Client: Which surface of the target, FAD synthase from Methanosphaera stadtmanae, does this minibinder cover?

Target: MASGTFDIIHPGHGFYLSESKKLGGDNAILMVVVATDKTVKNHKRVPIVGEKQRCEMVSMLKGVDEAYVGDEKDPFKIVKEKKPDIITIGPDQNFNPDSLHKSLLKKGLDIKVVKINDYKKFELDSSCKIIRKIKQTDFDMDYLENCQ

Starting binder: GYEDDILYVEGADDDEPKEMTKDELEEYLEEEFDLSEDAAEKIADAVMNNEEVEDDADGKKLIVSKGGGYYPDMFFVEIGDKFLDIFVNYSRNQ

Predicted structure:
Amino acid sequence: MASGTFDIIHPGHGFYLSESKKLGGDNAILMVVVATDKTVKNHKRVPIVGEKQRCEMVSMLKGVDEAYVGDEKDPFKIVKEKKPDIITIGPDQNFNPDSLHKSLLKKGLDIKVVKINDYKKFELDSSCKIIRKIKQTDFDMDYLENCQ
Amino acid sequence: GYEDDILYVEGADDDEPKEMTKDELEEYLEEEFDLSEDAAEKIADAVMNNEEVEDDADGKKLIVSKGGGYYPDMFFVEIGDKFLDIFVNYSRNQ
């Protein structure tokens, strides 16, 4: 089970999910949990893409078998329901996997927690970088006003 | 402001989180974990400020570890031998 916001999809998301699937072996089922709009907004910023559309896009990514929108109140609800063998933590997430594993064990859930430390660098490998480049770009207003 | 932030608190014996304000969390820590007002406030303040703690107070080891990810901020709290998970829904001003 992988997780994240997946606001503006970039190749870093694809690499993270590909590496997550490899950990499950040849017959792995990759489930992805997408953060709610409320969770993202309350953390630091308003998402550009709504949670339902983000989840739909993630479900179409190569190697993703299932995608779900998370719970606003209980981040463990989907974990308790789906009982994955492995939870993967992205390279951008700075926390100790052992703390999460300990919490899951206290709940009677013996789930491996693995941090994906490998990454593949791209020019625009975060939603923040993409948004920054958009803000720094001088767009023709006729172009923007003619979006269907 | 911060007073409107909602905490979702789950003890080891709970099946689901309970909603609390910061002040309710402080009272909960004092009553259920036998913490002084100062120790309970230290934990609640760390959670509200997205900070970690490793300390000793009231004869108990206090550990606040940050989780992360796509949900509300997660905190794994250890008080002596007791364990508590806290999920935060911030109303931070910018």

Consultant: It covers helices and loops around the target's P75 and F76, bordered by lysines such as K38, K73 and K107. All structures and binding outcomes here are computed, not measured. Each trial mutates the parent, the best binder so far.

Client: Does predicted binding rise with Y70->R and E78->I?

Consultant: No, it falls. The binder's loop Y70 lies against the target's S3 and V33, and its strand residue E78 pairs with the target's K102. The variant has no reliable pose, so neither mutation can be singled out.

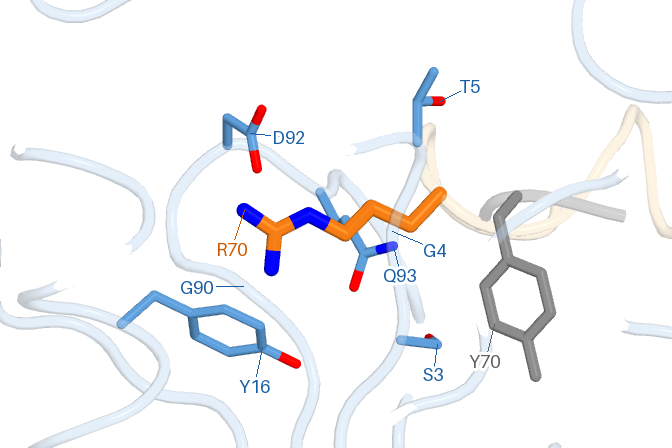
Y70->R near the target's S3 and Q93, with the old side chain gray, the new orange and target residues blue. The close-ups each come from a single predicted structure, whose polar contacts are dashed; only those that persist from model to model count as bonds in the text.

Client: True or false: E78->D, D85->E and N89->H strengthen predicted binding.

Consultant: False; it weakens, and placement becomes uncertain. These strand positions originally reach the target's K102, S103/K107 and K38/N42, respectively. Both acids keep their charge, so reach may matter, though the histidine could equally be responsible.

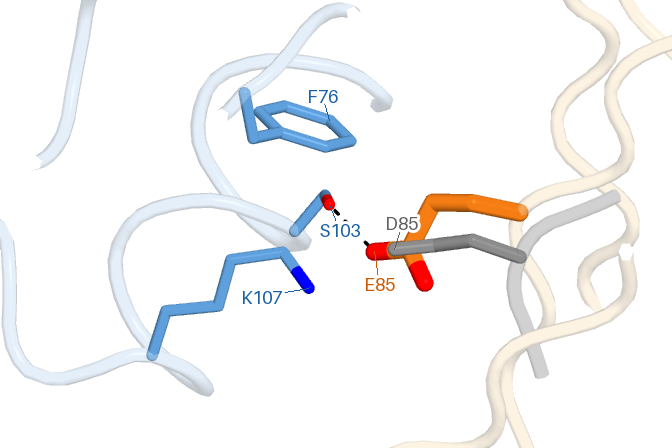
D85->E with the target's F76, S103 and K107.

Client: Do S65->P and Y71->F reduce predicted affinity?

Consultant: No, it seems steady. Binder strand position 65 grazes the target's S99 either way. The pose shifts, and the loop ring at 71, now without its hydroxyl, trades the target's P75 for A35.

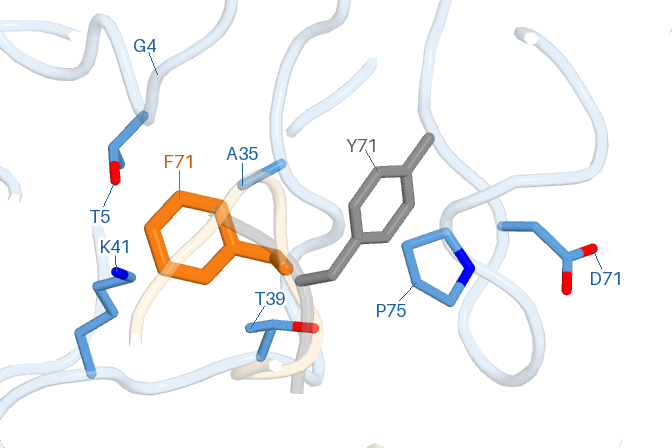
Y71->F with the target's A35 and P75.

Client: How do E19->I, G68->E and E78->R change binding?

Consultant: They erode predicted binding, leaving no dependable pose. The acids that pair with the target's K73 and K102 are gone, and arginine might repel the latter. Loop position 68, near the target's F95, also gains bulk and charge.

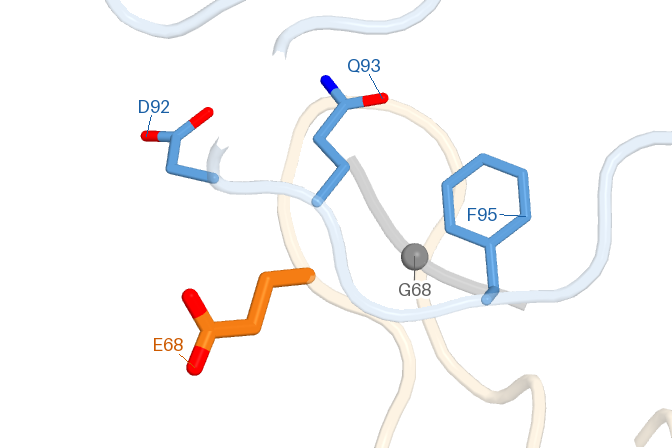
G68->E with the target's D92, Q93 and F95.

Client: Does the D85->S, F87->V, N89->Q variant show enhanced predicted affinity?

Consultant: No, comparable. Along this binder strand, S85 swaps bonds to the target's S103 and K107 for contact with its F76, V87 keeps only its P75, and Q89 merely brushes its K38 and N42. The pose shifts, and new contacts with the target's K106 and K107 may compensate.

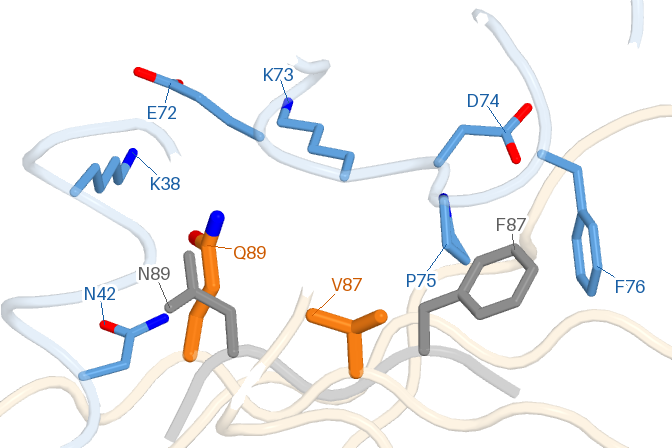
F87->V and N89->Q with the target's K38, N42, P75 and F76.

Client: Does predicted binding rise after N89->D?

Consultant: Yes, it rises. The asparagine touches the target's K38 and hydrogen-bonds to its N42; the similarly sized aspartate forms a salt bridge with that lysine, which probably explains the gain. This becomes the parent.

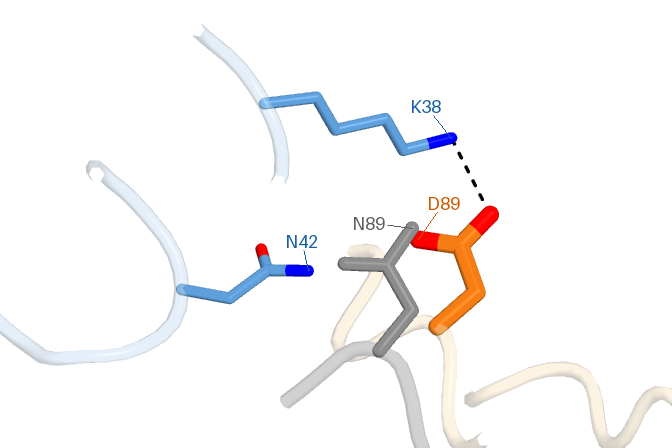
N89->D with the target's K38 and N42.

Client: True or false: F83->Y strengthens predicted binding.

Consultant: False; it is essentially unchanged. This strand ring stays against the target's K106 and trades its K102 for S103. The added hydroxyl finds no evident bonding partner.

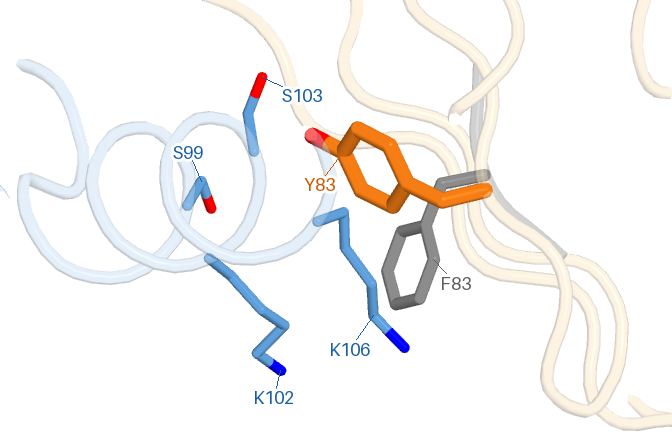
F83->Y with the target's K102, S103 and K106.

Client: Do G68->D, Y70->F and D85->T reduce predicted affinity?

Consultant: Yes, it seems to decrease, and no trustworthy pose emerges. The binder gives up a flexible glycine near the target's F95, a hydroxyl on the ring beside its V33, and the acid paired with its K107. Any could matter.

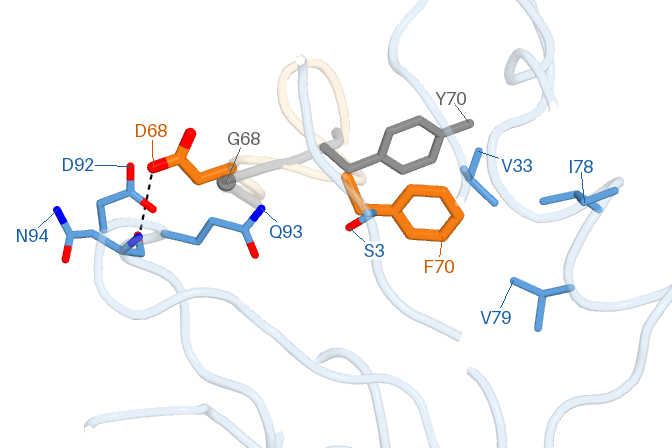
Y70->F and G68->D with the target's S3, V33 and Q93.

Client: What do D73->N and F87->N do to binding?

Consultant: They boost predicted binding greatly. Binder loop position 73 trades a hydrogen bond with the target's H43 for one with its T39 backbone. At 87, a ring resting on the target's E72, K73 and P75 becomes an amide bonded to its K73 backbone. Exposed backbone plausibly suits amides, though their shares are inseparable. Both carry forward.

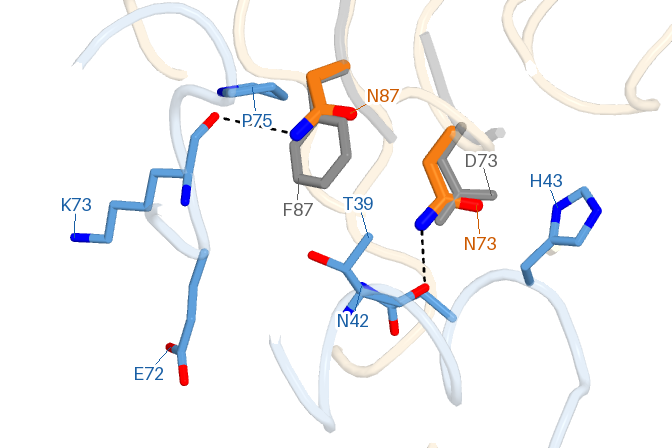
F87->N and D73->N with the target's T39, H43 and K73.

Client: Does the E10->M, Y71->W variant show enhanced predicted affinity?

Consultant: No, diminished. Methionine on the binder's first strand loses salt bridges to the target's K80 and K107. Tryptophan keeps the target's P75, F76 and L100, exchanging its F95 for I87. The lost charge pairs are a plausible cause, but unproven.

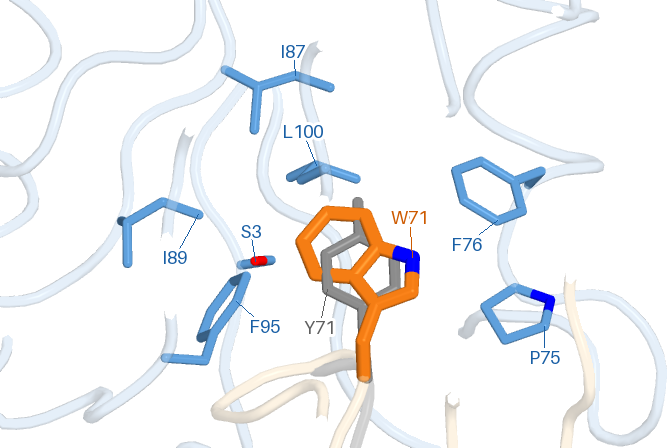
Y71->W with the target's P75, F76, I87 and L100.

Client: Does predicted binding rise with E41->K, M48->L and P72->A?

Consultant: Yes, it rises, and all enter the parent. Binder helix positions 41 and 48 make no lasting target contact. Loop A72 still touches the target's H43, but loses proline's backbone bond to it and contact with its T39. The contacts don't explain this gain.

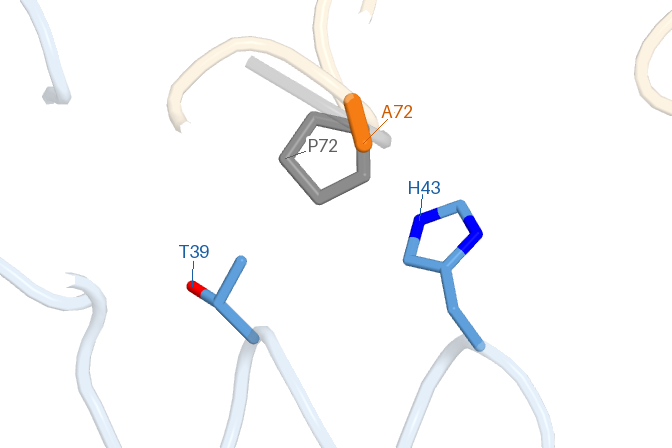
P72->A with the target's T39 and H43.

Client: True or false: E54->V, Y71->W and F83->V strengthen predicted binding.

Consultant: True, it improves, and all are kept. Here tyrosine touches the target's F76 and L100, while tryptophan adds its P75, V79 and F95. Binder V83 retains the target's K102 and K106, and strand position 54 stays off the interface. Fuller hydrophobic packing may help, but tryptophan's earlier appearance in a weaker variant argues for caution.

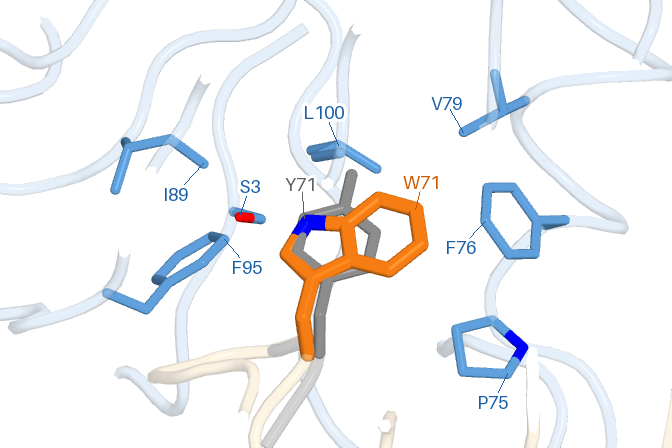
Y71->W with the target's P75, F76, V79, F95 and L100.

Client: Do K66->F, N73->T and D85->Y reduce predicted affinity?

Consultant: Yes, it seems to drop sharply. Binder T73 loses hydrogen bonds to the target's N42 and H43, and Y85 loses the bonds to its S103 and K107. The pose shifts, with strand position 66 moving from near the target's F95 onto its H43. New packing apparently cannot replace those polar anchors.

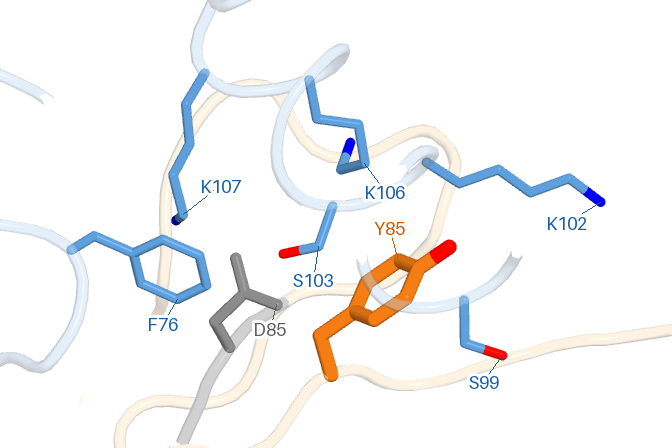
D85->Y with the target's S103, K106 and K107.

Client: How does G69->D change binding?

Consultant: It erodes predicted binding. The loop glycine only skims the target's Q93, whereas aspartate bonds to its T5, Q93 and K44. However, binder V88, Y90 and N93 lose hydrogen bonds to the target's N42, suggesting that the local gain costs more elsewhere.

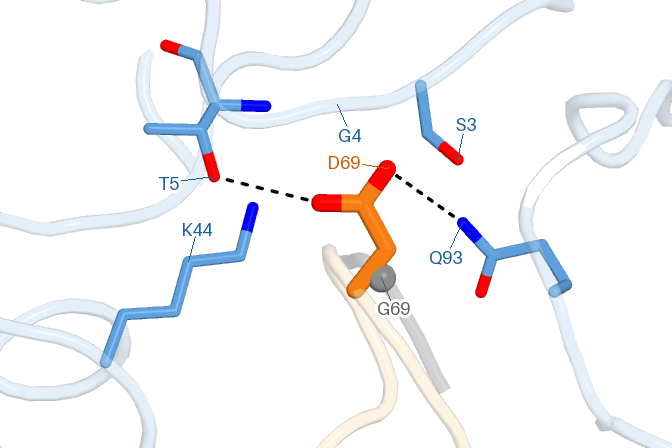
G69->D with the target's T5, K44 and Q93.

Client: Does the D38->E variant show enhanced predicted affinity?

Consultant: No, comparable. Neither acid on this binder helix makes sustained contact with the target.

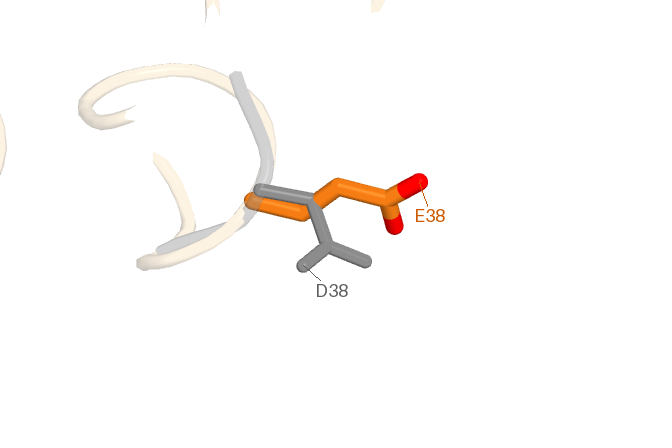
D38->E, with no target residue close enough to draw.

Client: Does predicted binding rise with K61->V, F75->H and R92->K?

Consultant: No, it falls. Valine removes a strand charge that may repel the target's K102, and binder positions 75 and 92 have no steady target contact. Yet binder N73, Y90 and Q94 lose hydrogen bonds to the target's N42, perhaps an indirect effect.

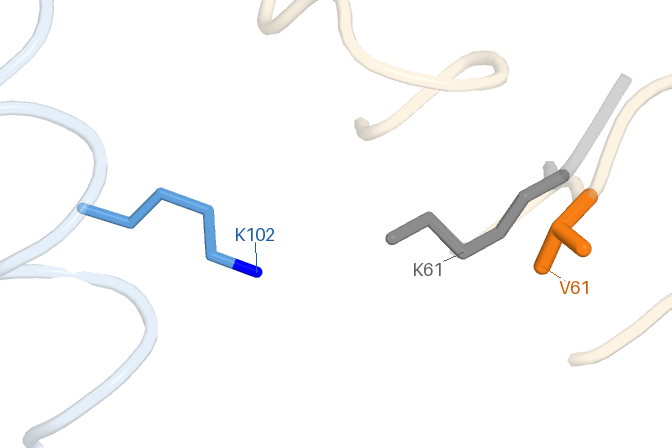
K61->V with the target's K102.

Client: True or false: D15->E, T21->N and K82->E strengthen predicted binding.

Consultant: False; it barely changes. Binder loop position 15 bonds to the target's K80 through its own backbone, which glutamate preserves. Positions 21 and 82 stay clear of the target.

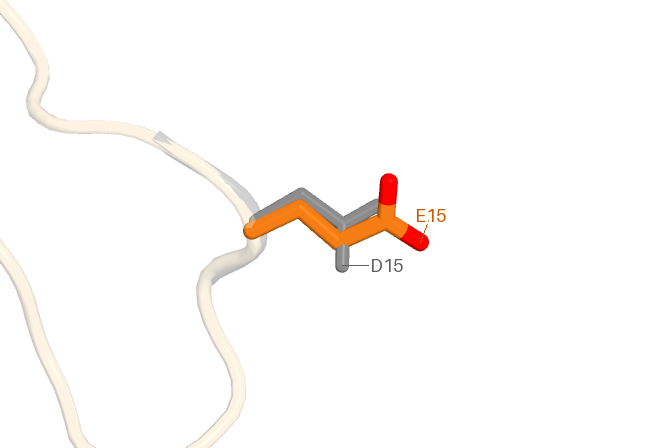
D15->E, with no target residue close enough to draw.

Client: Which design comes out best?

Consultant: The parent carrying E41->K, M48->L, E54->V, Y71->W, P72->A, D73->N, F83->V, F87->N and N89->D. It is predicted to bind far better than the start, with a confidently modelled interface.

Its sequence: GYEDDILYVEGADDDEPKEMTKDELEEYLEEEFDLSEDAAKKIADAVLNNEEVVDDADGKKLIVSKGGGYWANMFFVEIGDKVLDINVDYSRNQ

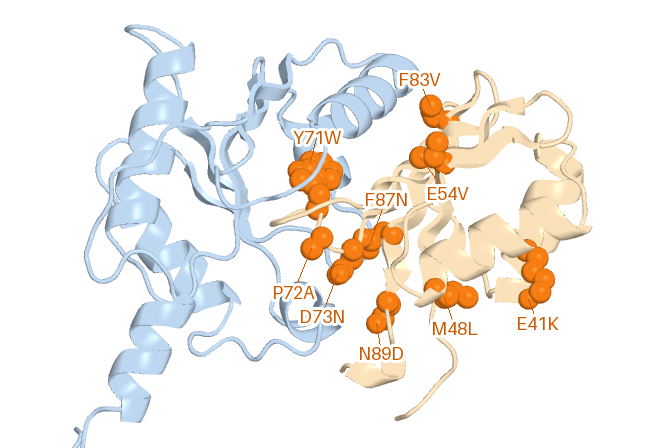
The final complex, with the target pale blue, the binder pale orange and changed side chains as orange spheres.

Client: So what does this target want from a binder?

Consultant: The predictions favor a hydrophobic center ringed by acids and amides. Binder Y70, W71, M74 and F76 cover the target's patch around P75, F76, F95 and L100. Aspartate at binder position 89, facing the target's K38, is the one gain isolated by a single mutation. Acids at 10, 78 and 85 meet the target's K80, K102 and K107, while asparagines at 73 and 87 bond to its N42/H43 and K73 backbone. Position 83 accepts a ring or valine.

The predictions discourage aspartate at binder position 69 and mutations that loosen the hydrogen bonds around the target's N42. Replacing the acids at 10, 78 or 85 also looks risky, although that evidence comes only from combined mutations, and one variant with serine at 85 holds level.